# Editing a nanobody against a DUF1540 protein

The target is a DUF1540 domain-containing protein from Bacillota.

Target sequence: MTKLNCCVESCAFNKSECCCLNNIEVGGHKAEAPTNTCCQSFEEKSEAFTNDAMEPEMHLEVACEAKNCVYNSQGMCDAEHIDIAGISASAIGETLCATFHCE

Starting nanobody, numbered sequentially along the chain: QVQLQESGGGLVQAGGSLRLSCAVSGSIFSLLYLGWYRQAPGKQREFVASISPKSFPNYRDSVKGRFTISRDNAKNTVYLQMNSLKPEDTAVYYCNALYVSSSSPPEVTEYWGQGTQVTVSS

All structures and binding outcomes here are computational predictions, and none has been measured.

## 1. N58R

What happens when the binder's CDR2 takes the edit N58R?

Result: Predicted binding is much weaker, so the starting nanobody remains the working design. Binder N58 rests against target Y71 and hydrogen-bonds to the backbone of target E80 and H81. Its short amide probably fits where a long arginine cannot, although the variant has no reliable pose to confirm this.

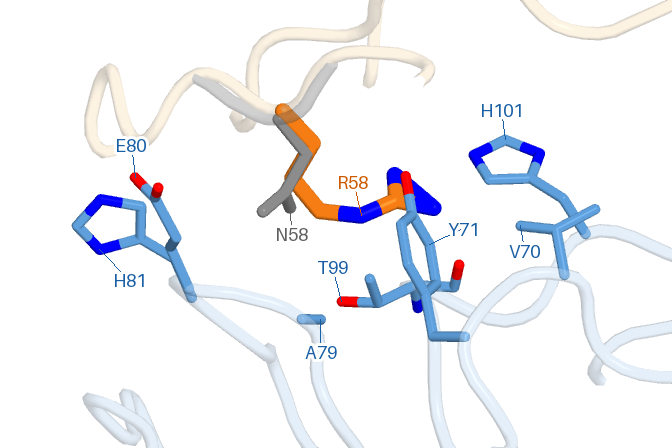
N58R laid onto the earlier pose, with the old side chain gray, the new one orange and target residues, including Y71, E80 and H81, blue. Each close-up shows one of several predicted models, with close polar atoms joined by dashes; some don't hold up in repeat predictions, and the text doesn't count them.

## 2. Y33E, F56H, L98Q

How does a variant with one edit per CDR, Y33E, F56H and L98Q, fare?

Result: Predicted binding weakens, and the edits are dropped. Binder Y33 hydrogen-bonds to target D83, F56 lies against target H81, and L98 grazes target P34 and A98. The new contacts are uncertain. Glutamate may repel target D83, but that edit is not tested alone.

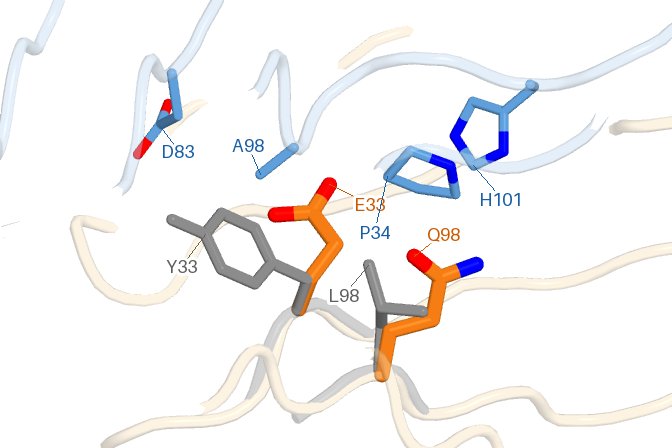
Y33E and L98Q laid onto the earlier pose, beside target P34, D83, A98 and H101.

## 3. F56L, Y59W, P106R

What do F56L and Y59W in CDR2 do alongside P106R in CDR3?

Result: The variant is predicted to bind more weakly and is set aside. In the working design, F56 meets target H81, Y59 brushes target Y71, and P106 sits against target E94 and L96. Replacing proline may loosen CDR3, though no dependable pose shows this.

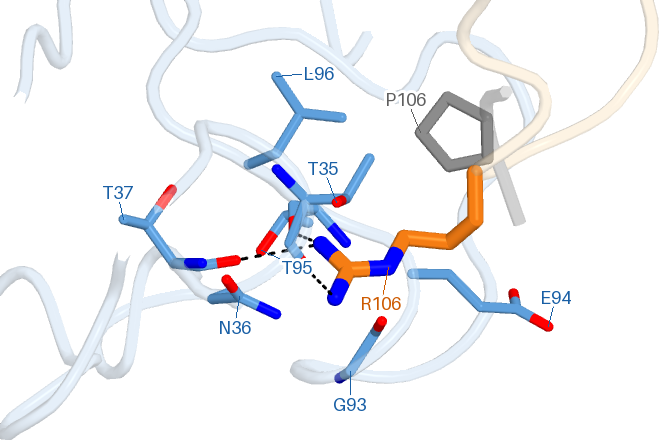
P106R near target T35, E94 and L96.

## 4. Y59R, S104R, E107I

What follows from Y59R in CDR2 with S104R and E107I in CDR3?

Result: Predicted binding is stronger, and this becomes the working design. Where Y59 only brushed target Y71, R59 forms a salt bridge and a backbone hydrogen bond with target E80. R104 keeps serine's bond to the target S88 backbone, adding a hydrogen bond to S90 and a salt bridge with E94. Binder position 107 has no lasting contact before or after. The arginines plausibly suit these acidic patches, but no edit can be credited individually.

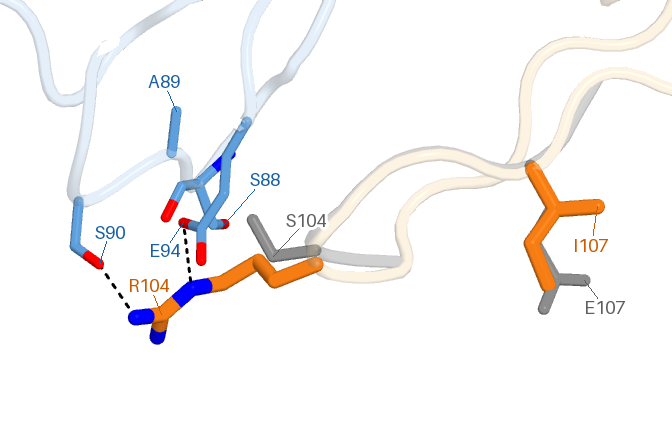
S104R and E107I, shown with target S88, S90 and E94.

## 5. N58I, V100A, P105I

What if N58I in CDR2 joins V100A and P105I in CDR3?

Result: Predicted binding falls sharply, and the working design stays. The variant cannot be placed reliably. Isoleucine lacks the amide with which N58 can bond to the backbone of target E80 and H81, a likely cost. Changing V100, near target L96, or P105, against target E94, may also contribute.

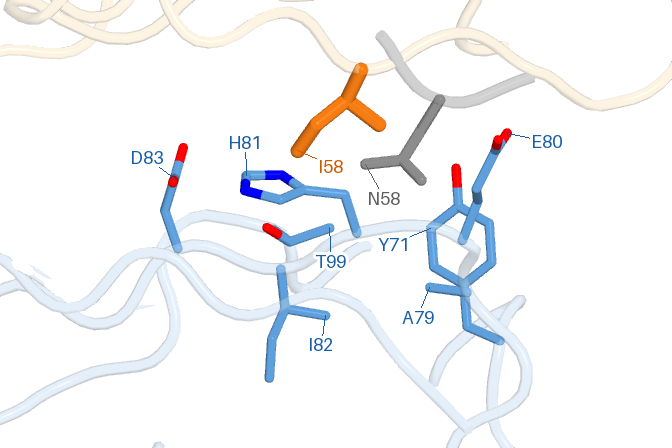
N58I among target Y71, E80 and H81.

## 6. S102I

Does S102I in CDR3 make a difference?

Result: Predicted binding is essentially unchanged, so the edit is not kept. Serine only grazes target I87, while isoleucine packs against it. The added hydrophobic contact brings no evident benefit.

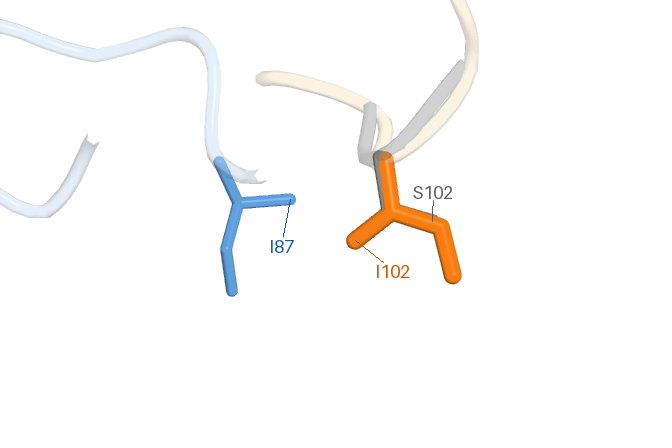
S102I beside target I87.

## 7. F56D

What happens when F56D swaps a CDR2 aromatic ring for an acid?

Result: Predicted binding strengthens, and F56D joins the working design. Phenylalanine lay against target N5 and H81. Aspartate keeps the H81 contact and forms a salt bridge with target K3, perhaps outweighing its closeness to the like-charged target D83. Nearby, binder P57 gains packing with target H81 and K64 a salt bridge with target E80, while R59 loses its backbone bond to E80.

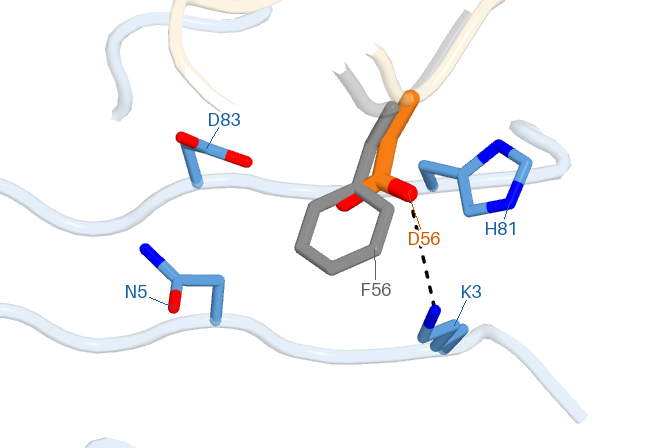
F56D with target K3, N5, H81 and D83.

## 8. P53I, K54Y, P106G

How do P53I and K54Y in CDR2 combine with P106G in CDR3?

Result: Much weaker binding is predicted, and none is carried forward. Binder P53 has no steady contact, but K54 pairs with target E17 and P106 rests on target E94 and L96. With no trustworthy pose, a lost salt bridge and a floppier CDR3 are only possible causes.

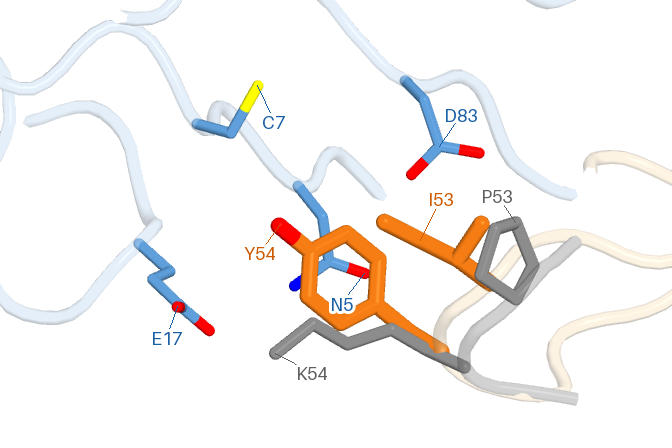
K54Y and P53I near target N5, C7, E17 and D83.

## 9. K54Y, P57A, R104N

What about K54Y with P57A in CDR2 and R104N in CDR3?

Result: Predicted binding is weaker, leaving the working design unchanged. Y54 touches target N5 and D83 but lacks lysine's salt bridge to E17. A57 keeps the backbone bond to target H81 without proline's packing. N104 trades the salt bridge with target E94 for a hydrogen bond. These losses cannot be weighed separately.

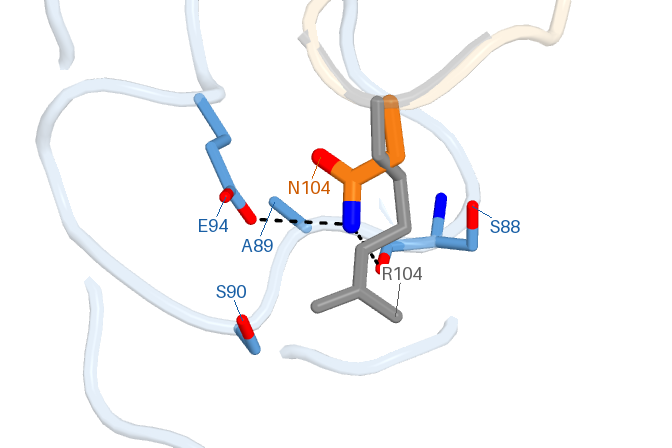
R104N beside target S88, S90 and E94.

## 10. P57Y

What does P57Y in CDR2 do alone?

Result: It weakens predicted binding and is discarded. Proline lies against target H81 and bonds to it through the backbone, whereas tyrosine merely skims E80 and H81. Binder F47 gains contact with target V70, but N58 loses its H81 packing and R59 its E80 salt bridge. Proline may therefore help shape this stretch.

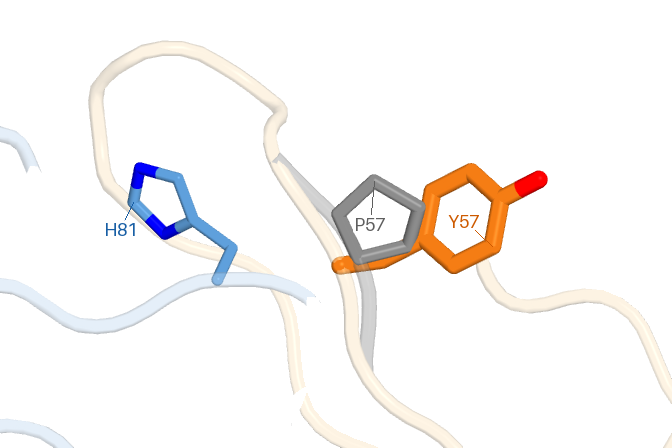
P57Y next to target H81.

## 11. P53I, Y99F, R104S

What comes of P53I in CDR2 with Y99F and R104S in CDR3?

Result: Stronger binding is predicted, and all three enter the working design. I53 lightly touches target C7 and D83, while position 99 still makes no steady contact. The restored S104 keeps the bond to the target S88 backbone and hydrogen-bonds to E94 in place of the salt bridge.

Elsewhere, binder Y37 and S50 gain packing with target H101, and F47 with target V70. Binder D56 no longer crowds target D83, though Y33 loses its bond to D83 and P57 its packing with target H81. The gain may reflect this wider resettling, with no single edit isolated.

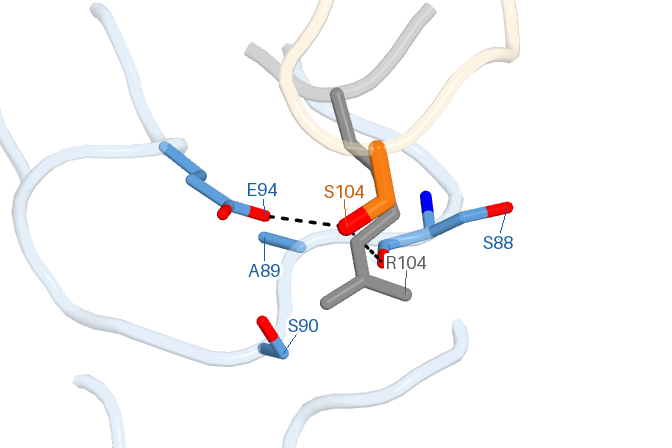
R104S with target S88, S90 and E94.

## 12. Y33D, N58D, R59N

How does the binder respond to Y33D in CDR1 with N58D and R59N in CDR2?

Result: Predicted binding is far weaker, and the variant is dropped. Binder Y33 lies against target D83, N58 bonds to the backbone of target E80 and H81, and R59 now only brushes target Y71. No reliable pose emerges, but both new aspartates could be repelled by the target's acids.

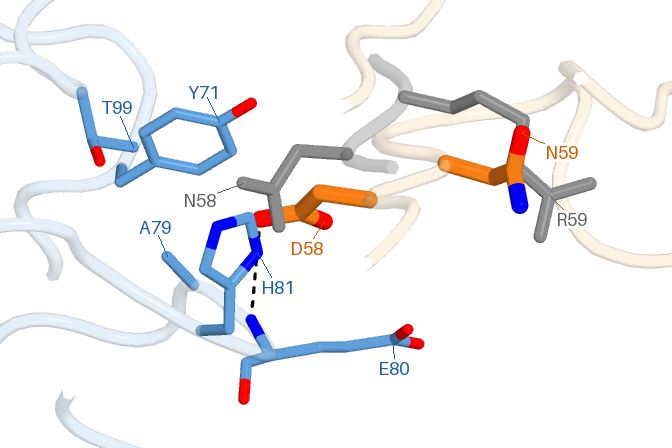
N58D and R59N near target Y71, E80 and H81.

## 13. N58G, R59Y, L98K

What is the effect of N58G and R59Y in CDR2 plus L98K in CDR3?

Result: There is a large loss in predicted binding, so the working design stands. Glycine removes the amide at 58, and lysine puts a charge where L98 meets the nonpolar target P34 and A98. Either could matter, but the variant's pose is unresolved.

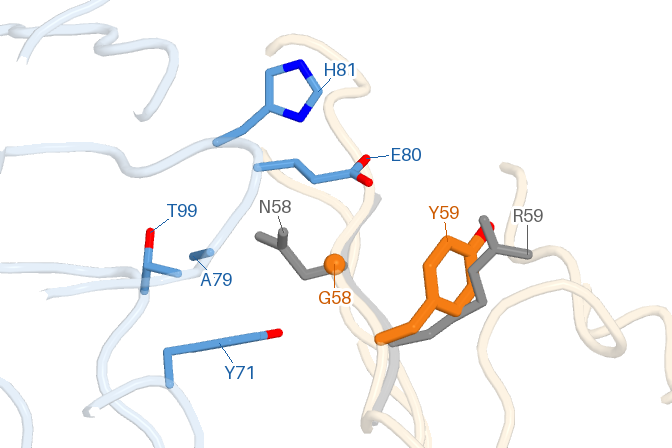
N58G and R59Y beside target Y71, E80 and H81.

## 14. P57V

What happens with the single CDR2 edit P57V?

Result: Predicted binding becomes much weaker, and proline stays. Both residues make the backbone hydrogen bond to target H81, so the contacts do not explain the drop. Proline's constraint on backbone shape may be what counts.

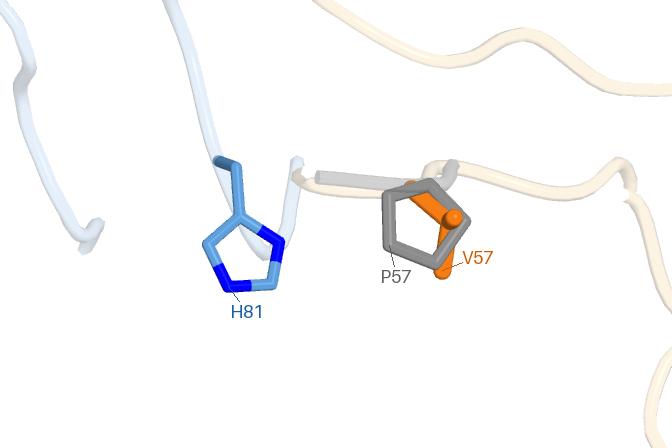
P57V beside target H81.

## 15. K54T, L98F, P105N

How does K54T in CDR2 fare with L98F and P105N in CDR3?

Result: The variant is predicted to bind far more weakly and is not kept. T54 loses the salt bridge to target E17, F98 keeps target A98 but loses P34, and N105 loses target E94. Binder S50 and S104 also give up contacts. Renewed bonds between binder R59 and target E80 apparently do not compensate.

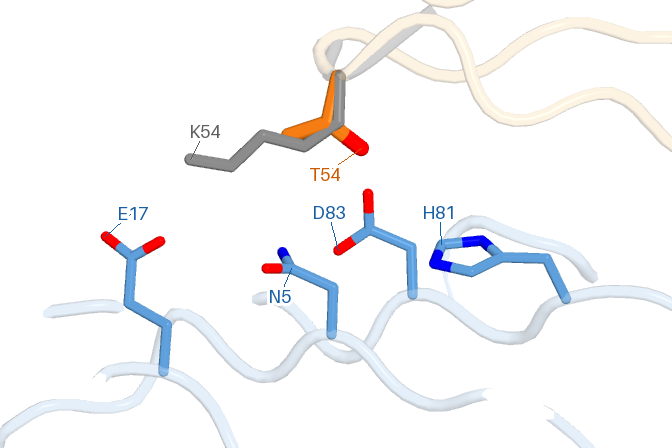
K54T with target N5, E17, H81 and D83.

## 16. S50Q, S104Y, P105H

What if S50Q in CDR2 accompanies S104Y and P105H in CDR3?

Result: Predicted binding drops steeply, and the edits are discarded. Binder S50 sits against target H101, S104 bonds to target S88 and E94, and P105 rests on E94. The new contacts are uncertain. Crowding is possible, although position 104 earlier accommodated a large arginine.

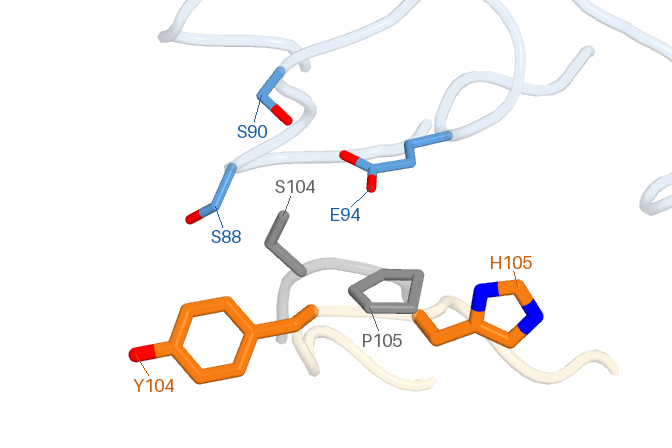
S104Y and P105H near target S88, S90 and E94.

## 17. S52R, D56R, P105I

What do S52R and D56R in CDR2 do together with P105I in CDR3?

Result: Predicted binding is much weaker, and the working design is retained. Binder S52 grazes target D83, D56 touches target H81, and P105 meets target E94. Arginines might crowd the site or repel target K3, and losing proline might reshape CDR3, but no dependable pose settles this.

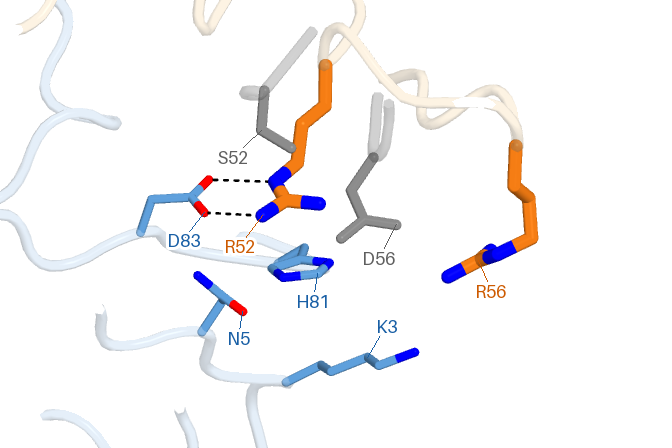
S52R and D56R among target K3, N5, H81 and D83.

## The final design

The best design overall is variant 11, carrying P53I, F56D, Y59R, Y99F and E107I. Its predicted binding is much stronger than the starting nanobody's, and its modelled interface is moderately confident.

Final sequence: QVQLQESGGGLVQAGGSLRLSCAVSGSIFSLLYLGWYRQAPGKQREFVASISIKSDPNRRDSVKGRFTISRDNAKNTVYLQMNSLKPEDTAVYYCNALFVSSSSPPIVTEYWGQGTQVTVSS

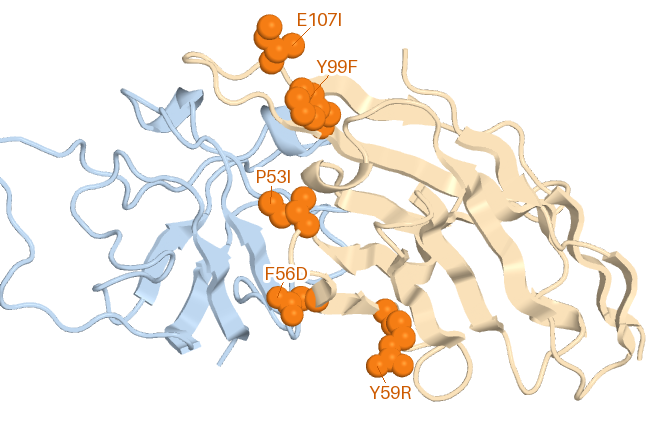
The whole final complex, with the target pale blue, the binder pale orange and side chains that differ from the start as orange spheres.

## What does this target want from a binder?

In CDR2, the predictions favor asparagine at 58 for bonding to the backbone of target E80 and H81, proline at 57, and lysine at 54 opposite target E17. At 56, aspartate is preferred to phenylalanine. Single edits support the choices at 56, 57 and 58, while K54 is tested only in combinations.

Around this core, the favored design sets aromatic Y33 against target D83 and A98, and nonpolar L98 against target P34 and A98. Prolines 105 and 106 rest on target E94, and either serine or arginine at 104 bonds to target S88. The unedited framework supplies aromatic Y37 and F47 at target H101, and basic R60 and K64 for target E103 and E80.

The predictions argue against replacing N58 or P57 and, less certainly, against acids at 33, removing the charge at 54, or replacing L98 or the CDR3 prolines.